# Nanobody replacements at the active site of thioredoxin

The active site of eukaryotic thioredoxin poses a mixed chemical problem. An exposed tryptophan lies among nonpolar side chains, acidic groups and loop backbone, so a binder must cover greasy surface without leaving buried polar atoms unpaired. Variants of a nanobody (VHH) were compared at this site. All structures and effects on binding described here were computed, not measured.

Target sequence: MVKSIESYDEFKQIINNGKVVVIDFWATWCGPCKVISPIFEKLGQKEEFSSIEYYKVDVDAQEQIAQEVAVRAMPTFIAFKNGEKIGSTVGANPGGLEKFLKEVVTA

Starting nanobody: EVQLVESGGGLVQPGRSLTLSCAASGFTSSSIPRGWYRQAPGKQRELVAAIRGGMYVIADSVKGRFTISRDNAKNSIYLQMNSLRPEDTALYYCAALDIVEGVVYWGQGTQVTVSS

This is the structural model for those sequences.
Amino acid sequence: MVKSIESYDEFKQIINNGKVVVIDFWATWCGPCKVISPIFEKLGQKEEFSSIEYYKVDVDAQEQIAQEVAVRAMPTFIAFKNGEKIGSTVGANPGGLEKFLKEVVTA
Amino acid sequence: EVQLVESGGGLVQPGRSLTLSCAASGFTSSSIPRGWYRQAPGKQRELVAAIRGGMYVIADSVKGRFTISRDNAKNSIYLQMNSLRPEDTALYYCAALDIVEGVVYWGQGTQVTVSS
Repeated sequence: MVKSIESYDEFKQIINNGKVVVIDFWATWCGPCKVISPIFEKLGQKEEFSSIEYYKVDVDAQEQIAQEVAVRAMPTFIAFKNGEKIGSTVGANPGGLEKFLKEVVTA
Repeated sequence: EVQLVESGGGLVQPGRSLTLSCAASGFTSSSIPRGWYRQAPGKQRELVAAIRGGMYVIADSVKGRFTISRDNAKNSIYLQMNSLRPEDTALYYCAALDIVEGVVYWGQGTQVTVSS
């Protein structure tokens, strides 16, 4: 289940929790974000990706988070581990998103 | 009254470039998301690109060819269309998205035709 991050402090705790965390950066005005979001949810339920923690950030509600990670194009998926960005992928591409999860699941 | 006026449409050959402009009036917030939609004959209106501040979205069908930008001083947004293809032929609409009220304001559209 993809959980919403509701504050900057929560964001900092999550990306520093020692696990691989993948975050979906989205906005209500981003049509492609809404198309890919249920696909992200389904991919996150697959056994091969079960070690990853999944979150989402509404860039309009969390401006400080969006500024810190420097989101430009949307949707953007960013993987973090131990407070550091370990990868990202941009766009509403289901195959590309799955490939990205395979790349970061063992990090 | 919110008004959106598109310009820059026309007839161009495939592979060429065109820049659309949309001037807005009747609102004062630069943080309102604004974007471009297009409607080809017999098709539904589809998002091409949208922008709010420094964040944007580009439709996959035009990714790598189109870019969106904003000039806050002129209260305008732009769509730079490169490497145009016949399938880009459509009526292009400027939009302002009032996410608080859930309302979309539309311009009257500018025609882009890509044909040899």

Numbering runs sequentially along each chain, not by an antibody scheme, and residues belong to the nanobody unless assigned to the target. Each design was made from the best one so far, called the reference, and compared with it. The first reference touched thioredoxin mainly through its second complementarity-determining region (CDR2), with one contact from CDR1 and a hydrogen bond from framework K63 to the backbone of target V90.

## Around the active-site tryptophan

The replacement P33->R altered a CDR1 proline that rested against target W29. The design scored far below the reference. No reliable complex was modelled, possibly because a long, charged side chain was a poor substitute for compact nonpolar contact with the indole ring.

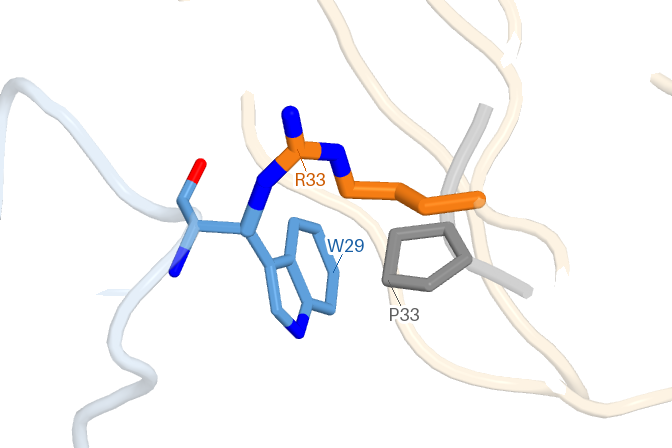
P33->R is shown beside target W29, with the old side chain in gray, the new one in orange and the target in blue. Dashes in these pictures mark polar contacts in a single prediction; the description keeps to bonds found in a majority of the models.

In CDR2, R52->M removed an arginine that lay against target W29 and formed a salt bridge with target D60. By the model, this design was far less likely to bind, and its placement was uncertain. Methionine is long but uncharged, which suggested that the ion pair mattered.

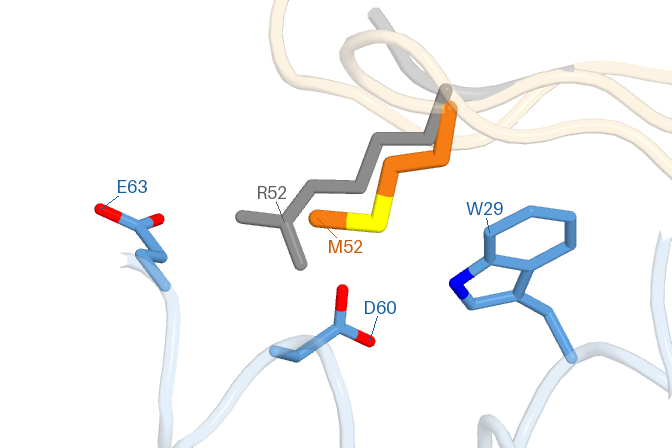
R52->M is overlaid on the reference complex near target W29, D60 and E63.

V57->L enlarged a CDR2 valine that contacted target W29, C30 and P32. It came out far behind in the prediction. No dependable pose emerged, perhaps because leucine, which branches farther from the backbone, needed more room than this spot offered.

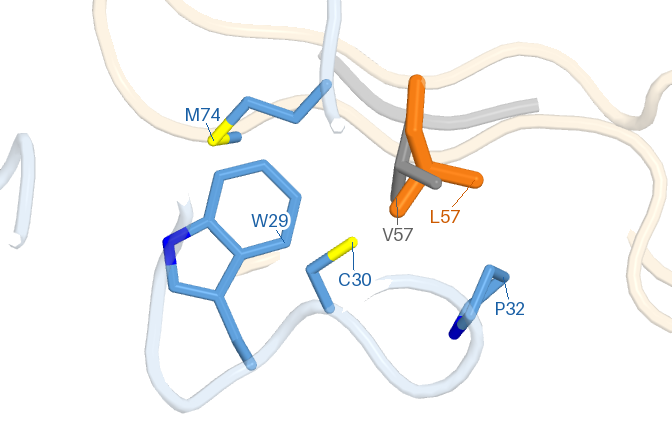
V57->L is shown with target W29, C30, P32 and M74.

V57->I added one carbon to the same valine while keeping its beta branch. This design scored below the reference. I57 retained the valine's contacts and M55 gained one with target M74, so additional contact did not ensure a better result. The extra bulk may still have been awkward, though less so than with leucine.

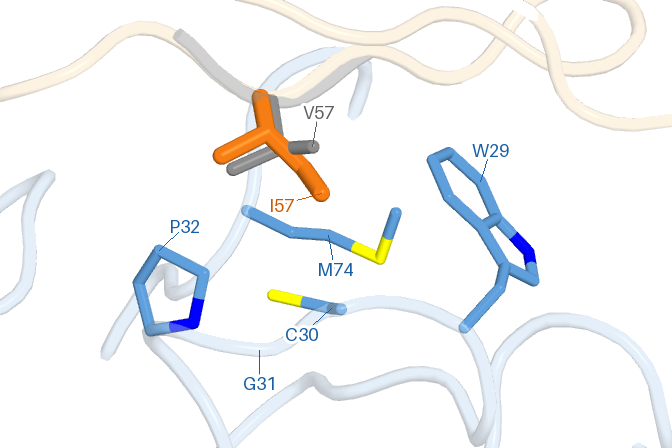
V57->I appears beside target W29, C30, G31, P32 and M74.

## CDR3 and the acidic patch

V100->R changed a CDR3 valine that had no persistent contact with thioredoxin. The design came out far ahead in the prediction and became the reference. R100 made no lasting contact either, so its own contacts did not explain the gain. In this new reference, R52 formed salt bridges with both D60 and E63 of the target.

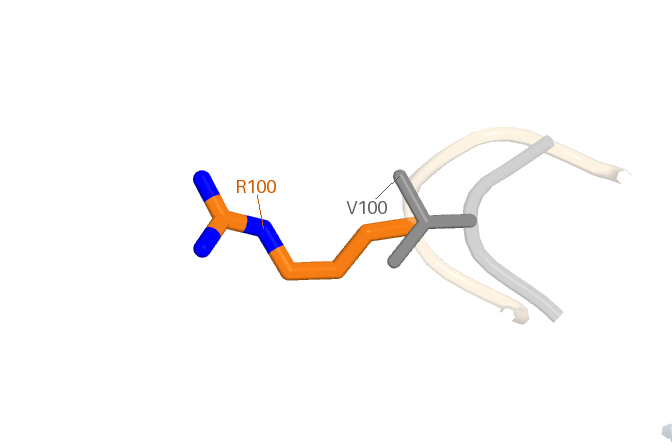
V100->R is shown with no target residue close enough to draw.

R52->K put another positive residue in place of the arginine spanning target W29, D60 and E63. The design scored about level with the reference, and arginine was retained. Lysine still lay against target W29 and paired with target D60, suggesting that the second salt bridge was dispensable.

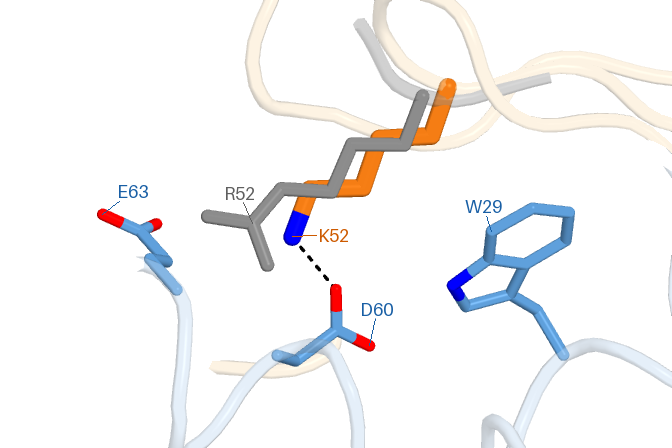
R52->K is shown with target W29, D60 and E63.

R52->S exchanged that same arginine for a short, neutral residue. This was expected to hurt binding greatly. Serine touched target W29 but reached neither acid. Together with the methionine and lysine results, this pointed to a need for positive charge within reach of target D60.

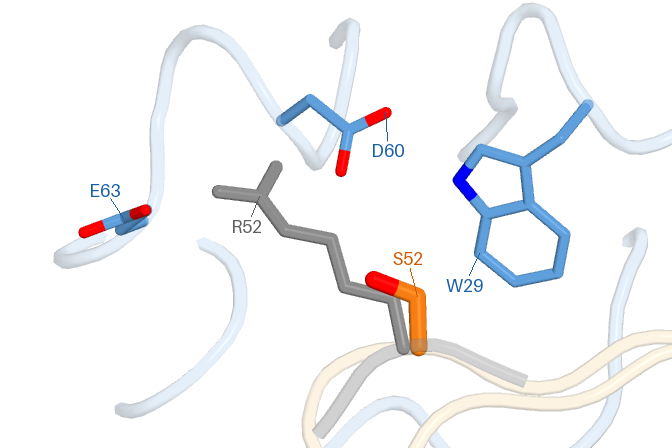
R52->S appears near target W29, D60 and E63.

I51->Y and I99->K were combined, changing a CDR2 residue that grazed target W29 and a CDR3 residue that leaned on target D60. The pair came out behind in the prediction. The nanobody sat differently, and neither new side chain held a contact, so a lysine placed near an acid had not produced a salt bridge. The two effects could not be separated.

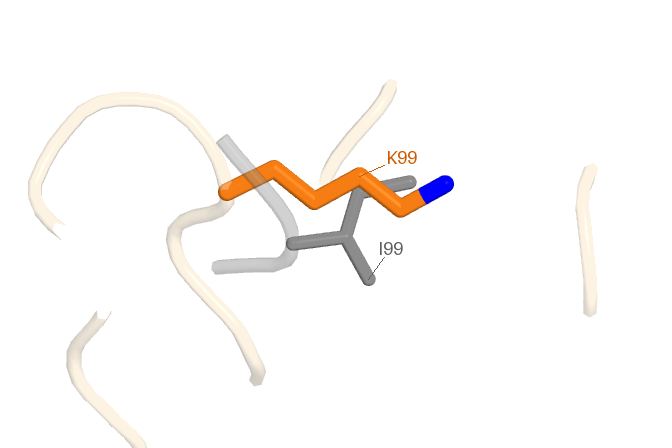
I99->K is shown on superimposed binders, with no target residue close enough to draw.

## The CDR2 strand and the target backbone

Y56->T replaced a CDR2 tyrosine that lay against target R72 and A73, while its backbone hydrogen-bonded to that of target R72 and M74. The model rated the design far less likely to bind and gave it no clear placement. Threonine has the same backbone groups, so the aromatic ring may have helped hold this pairing in position.

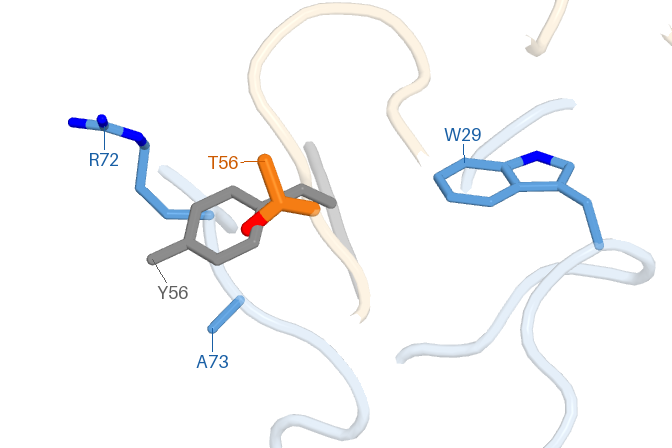
Y56->T is overlaid on the reference complex near target W29, R72 and A73.

A50->W and R52->H changed two CDR2 residues touching target W29, one of them the partner of target D60 and E63. The design scored far below the reference and yielded no trustworthy complex. Crowding by the new tryptophan or loss of charge with the shorter, mostly neutral histidine could each have been responsible.

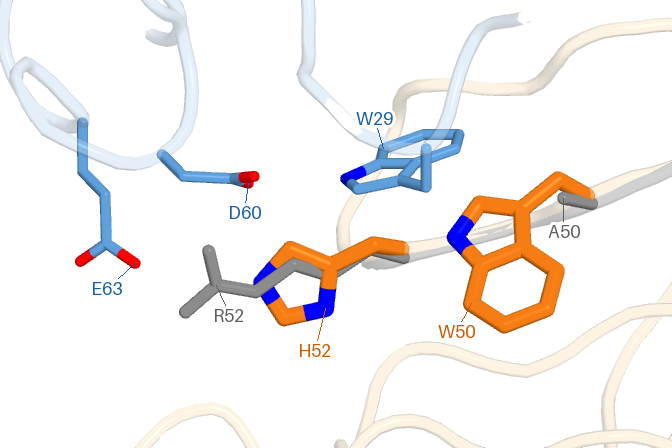
A50->W and R52->H are overlaid on the reference complex near target W29, D60 and E63.

V57->T, at the valine contacting target W29, C30 and P32, was paired with V104->T, at a CDR3 position without stable target contact. The design scored above the reference, and both replacements were carried forward. T57 kept the valine's contacts and added a hydrogen bond to the backbone of target M74, while T104 remained out of contact. A hydroxyl on a valine-sized side chain plausibly suited this partly polar spot, although neither replacement was tested alone.

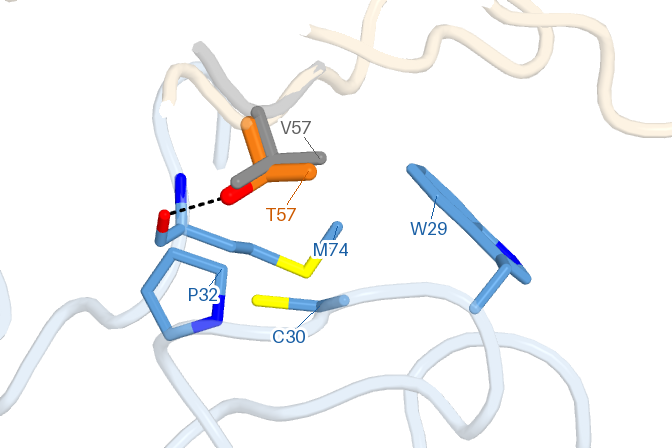
V57->T is shown with target W29, C30, P32 and M74.

I51->L swapped the isoleucine that brushed target W29 for its isomer. In the prediction it came out far behind. The nanobody adopted another pose, with no sustained contact from L51. So marginal a lost contact did not explain the result, and an effect on the shape of CDR2 was only a possibility.

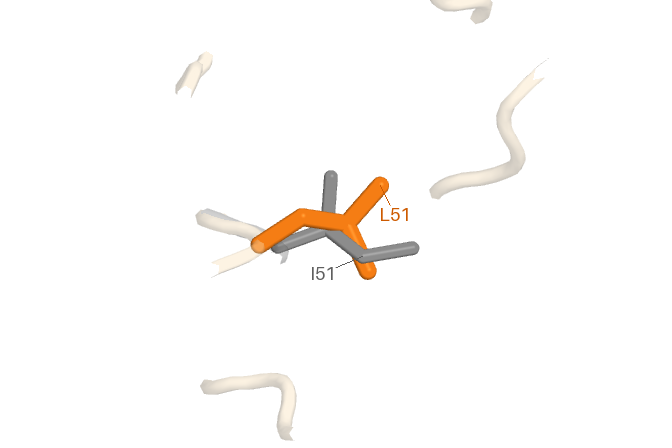
I51->L is shown on superimposed binders, with no target residue in drawing range.

R52->V and T57->I put nonpolar residues in place of the arginine paired with target D60 and E63 and the threonine bonded to target M74. Together they were expected to hurt binding severely. The complex could not be modelled with confidence, consistent with earlier penalties for a neutral residue at 52 and for isoleucine at 57.

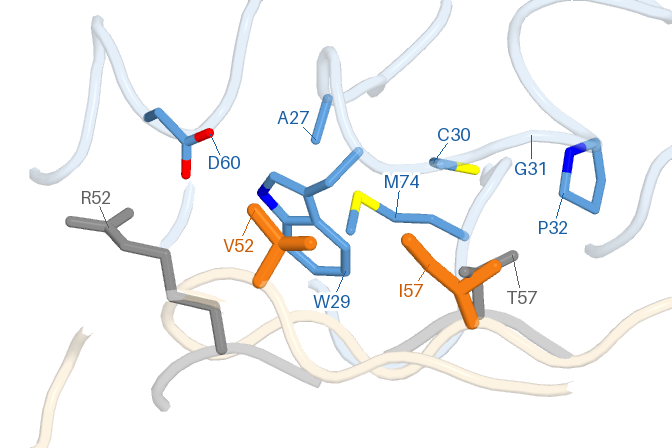
R52->V and T57->I are overlaid on the reference complex near target W29, C30, P32, D60 and M74.

## The flanks of the interface

M55->R and I58->Y altered two CDR2 residues, a methionine that by now rested on target V59 and V71 and an isoleucine that skimmed target P32. This design scored far below the reference. Its pose changed, and neither new residue stayed in contact. Placing a charge against two valines was a likely cost, though the tyrosine may also have contributed.

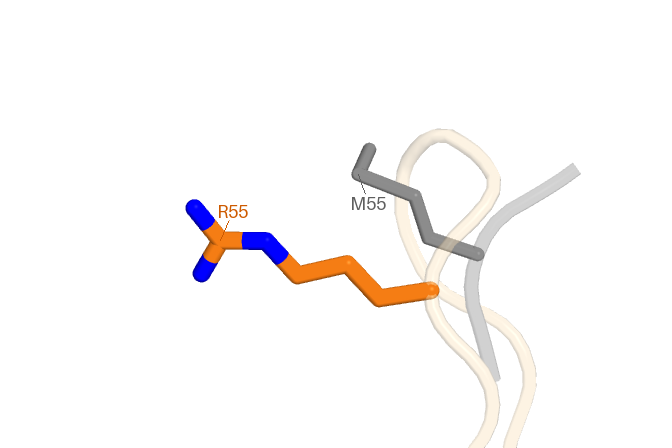
M55->R is shown on superimposed binders, with no target residue near enough to draw.

I51->M and G54->H changed CDR2 positions in glancing contact, the former with target W29 and the latter with target V71 and R72. The design was more likely to bind, by the model, and became the reference. Both new residues touched the same partners just as lightly, and T57 lost its contact with target P32. These contacts neither explained the gain nor showed which replacement supplied it.

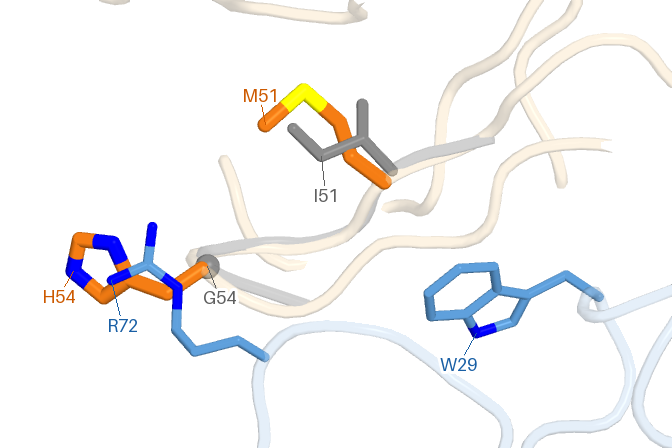
I51->M and G54->H are shown with target W29 and R72.

M55->D replaced the methionine on target V59 and V71, while L97->I changed a CDR3 leucine that only just reached target W29. The pair came out far behind in the prediction. In a rearranged complex, I97 met target P32 and D55 had no consistent partner. A charge at 55 again seemed ill-suited to the nonpolar patch, although its effect was not isolated.

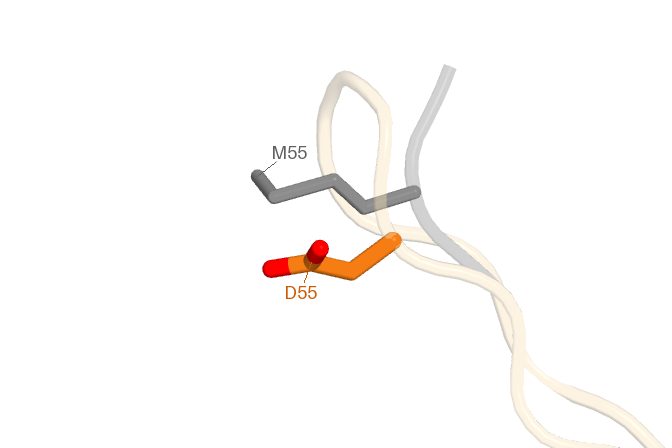
M55->D is shown on superimposed binders, with no target residue in drawing range.

M55->Y changed the same methionine, and T57->D changed the threonine that touched target W29 and C30 and bonded to target M74. By the model, binding was far less likely. The nanobody shifted, leaving both new residues without steady contacts. Aspartate is costly to bury and normally cannot donate a side-chain hydrogen bond, but the bulk of tyrosine could also have been responsible.

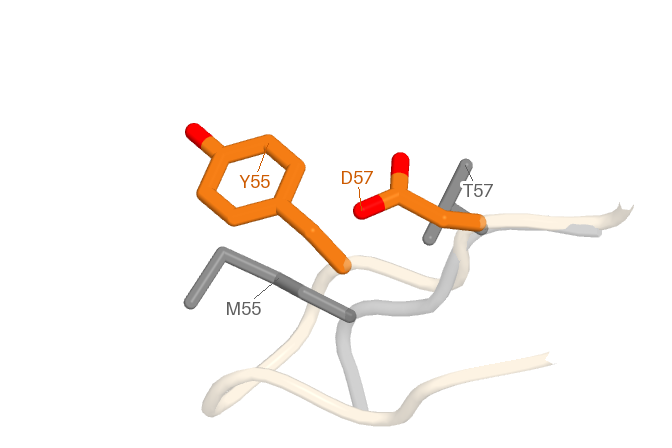
M55->Y and T57->D are shown on superimposed binders, with no target residue close enough to draw.

P33->I and I99->L altered the proline on target W29 and the isoleucine on target D60. The design came out roughly even with the reference and was not carried forward. Each new residue kept its predecessor's contact, suggesting that both positions tolerated another nonpolar side chain.

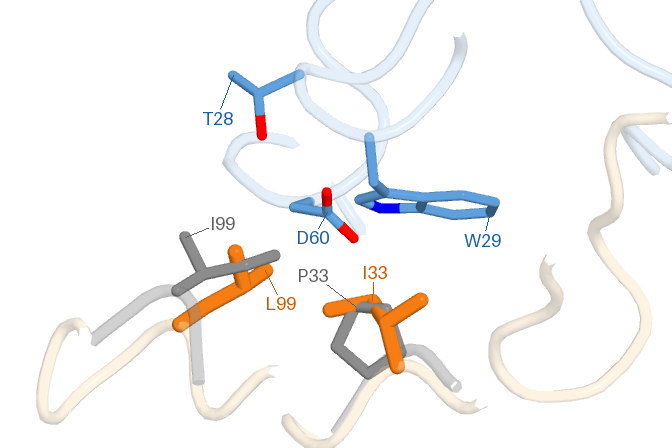
P33->I and I99->L are shown with target T28, W29 and D60.

## The interface as a whole

The best design carried I51->M, G54->H, V57->T, V100->R and V104->T. It scored far above the starting nanobody, and its interface was predicted with confidence.

Final nanobody: EVQLVESGGGLVQPGRSLTLSCAASGFTSSSIPRGWYRQAPGKQRELVAAMRGHMYTIADSVKGRFTISRDNAKNSIYLQMNSLRPEDTALYYCAALDIREGVTYWGQGTQVTVSS

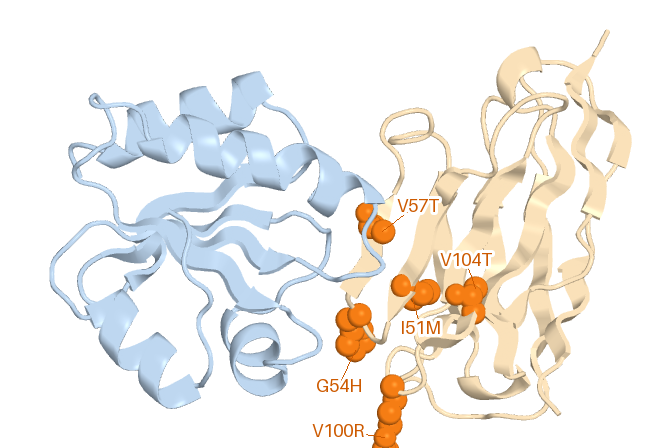
The whole final complex is shown with the target in pale blue, the nanobody in pale orange and side chains that differ from the start as orange spheres.

The predictions favored an interface carried by CDR2 and centered on target W29, which P33, A50, R52 and T57 surrounded. Position 33 did best with a nonpolar residue, and position 52 called for arginine or lysine to pair with target D60, against which an aliphatic residue at 99 also rested. Tyrosine was preferred at 56, where the backbone paired with target R72 and M74, and methionine at 55 covered target V59 and V71. Position 57 favored a small, beta-branched side chain, with threonine offering a hydrogen bond to the target backbone. Arginine at 100 and the M51 and H54 pair were also favored, for reasons their contacts did not reveal.

The predictions argued against arginine at 33, leucine at 51, a neutral residue at 52, threonine at 56 and side chains larger than valine or threonine at 57. On the weaker evidence of paired replacements, they also disfavored bulk at 50 and a charged or aromatic residue at 55.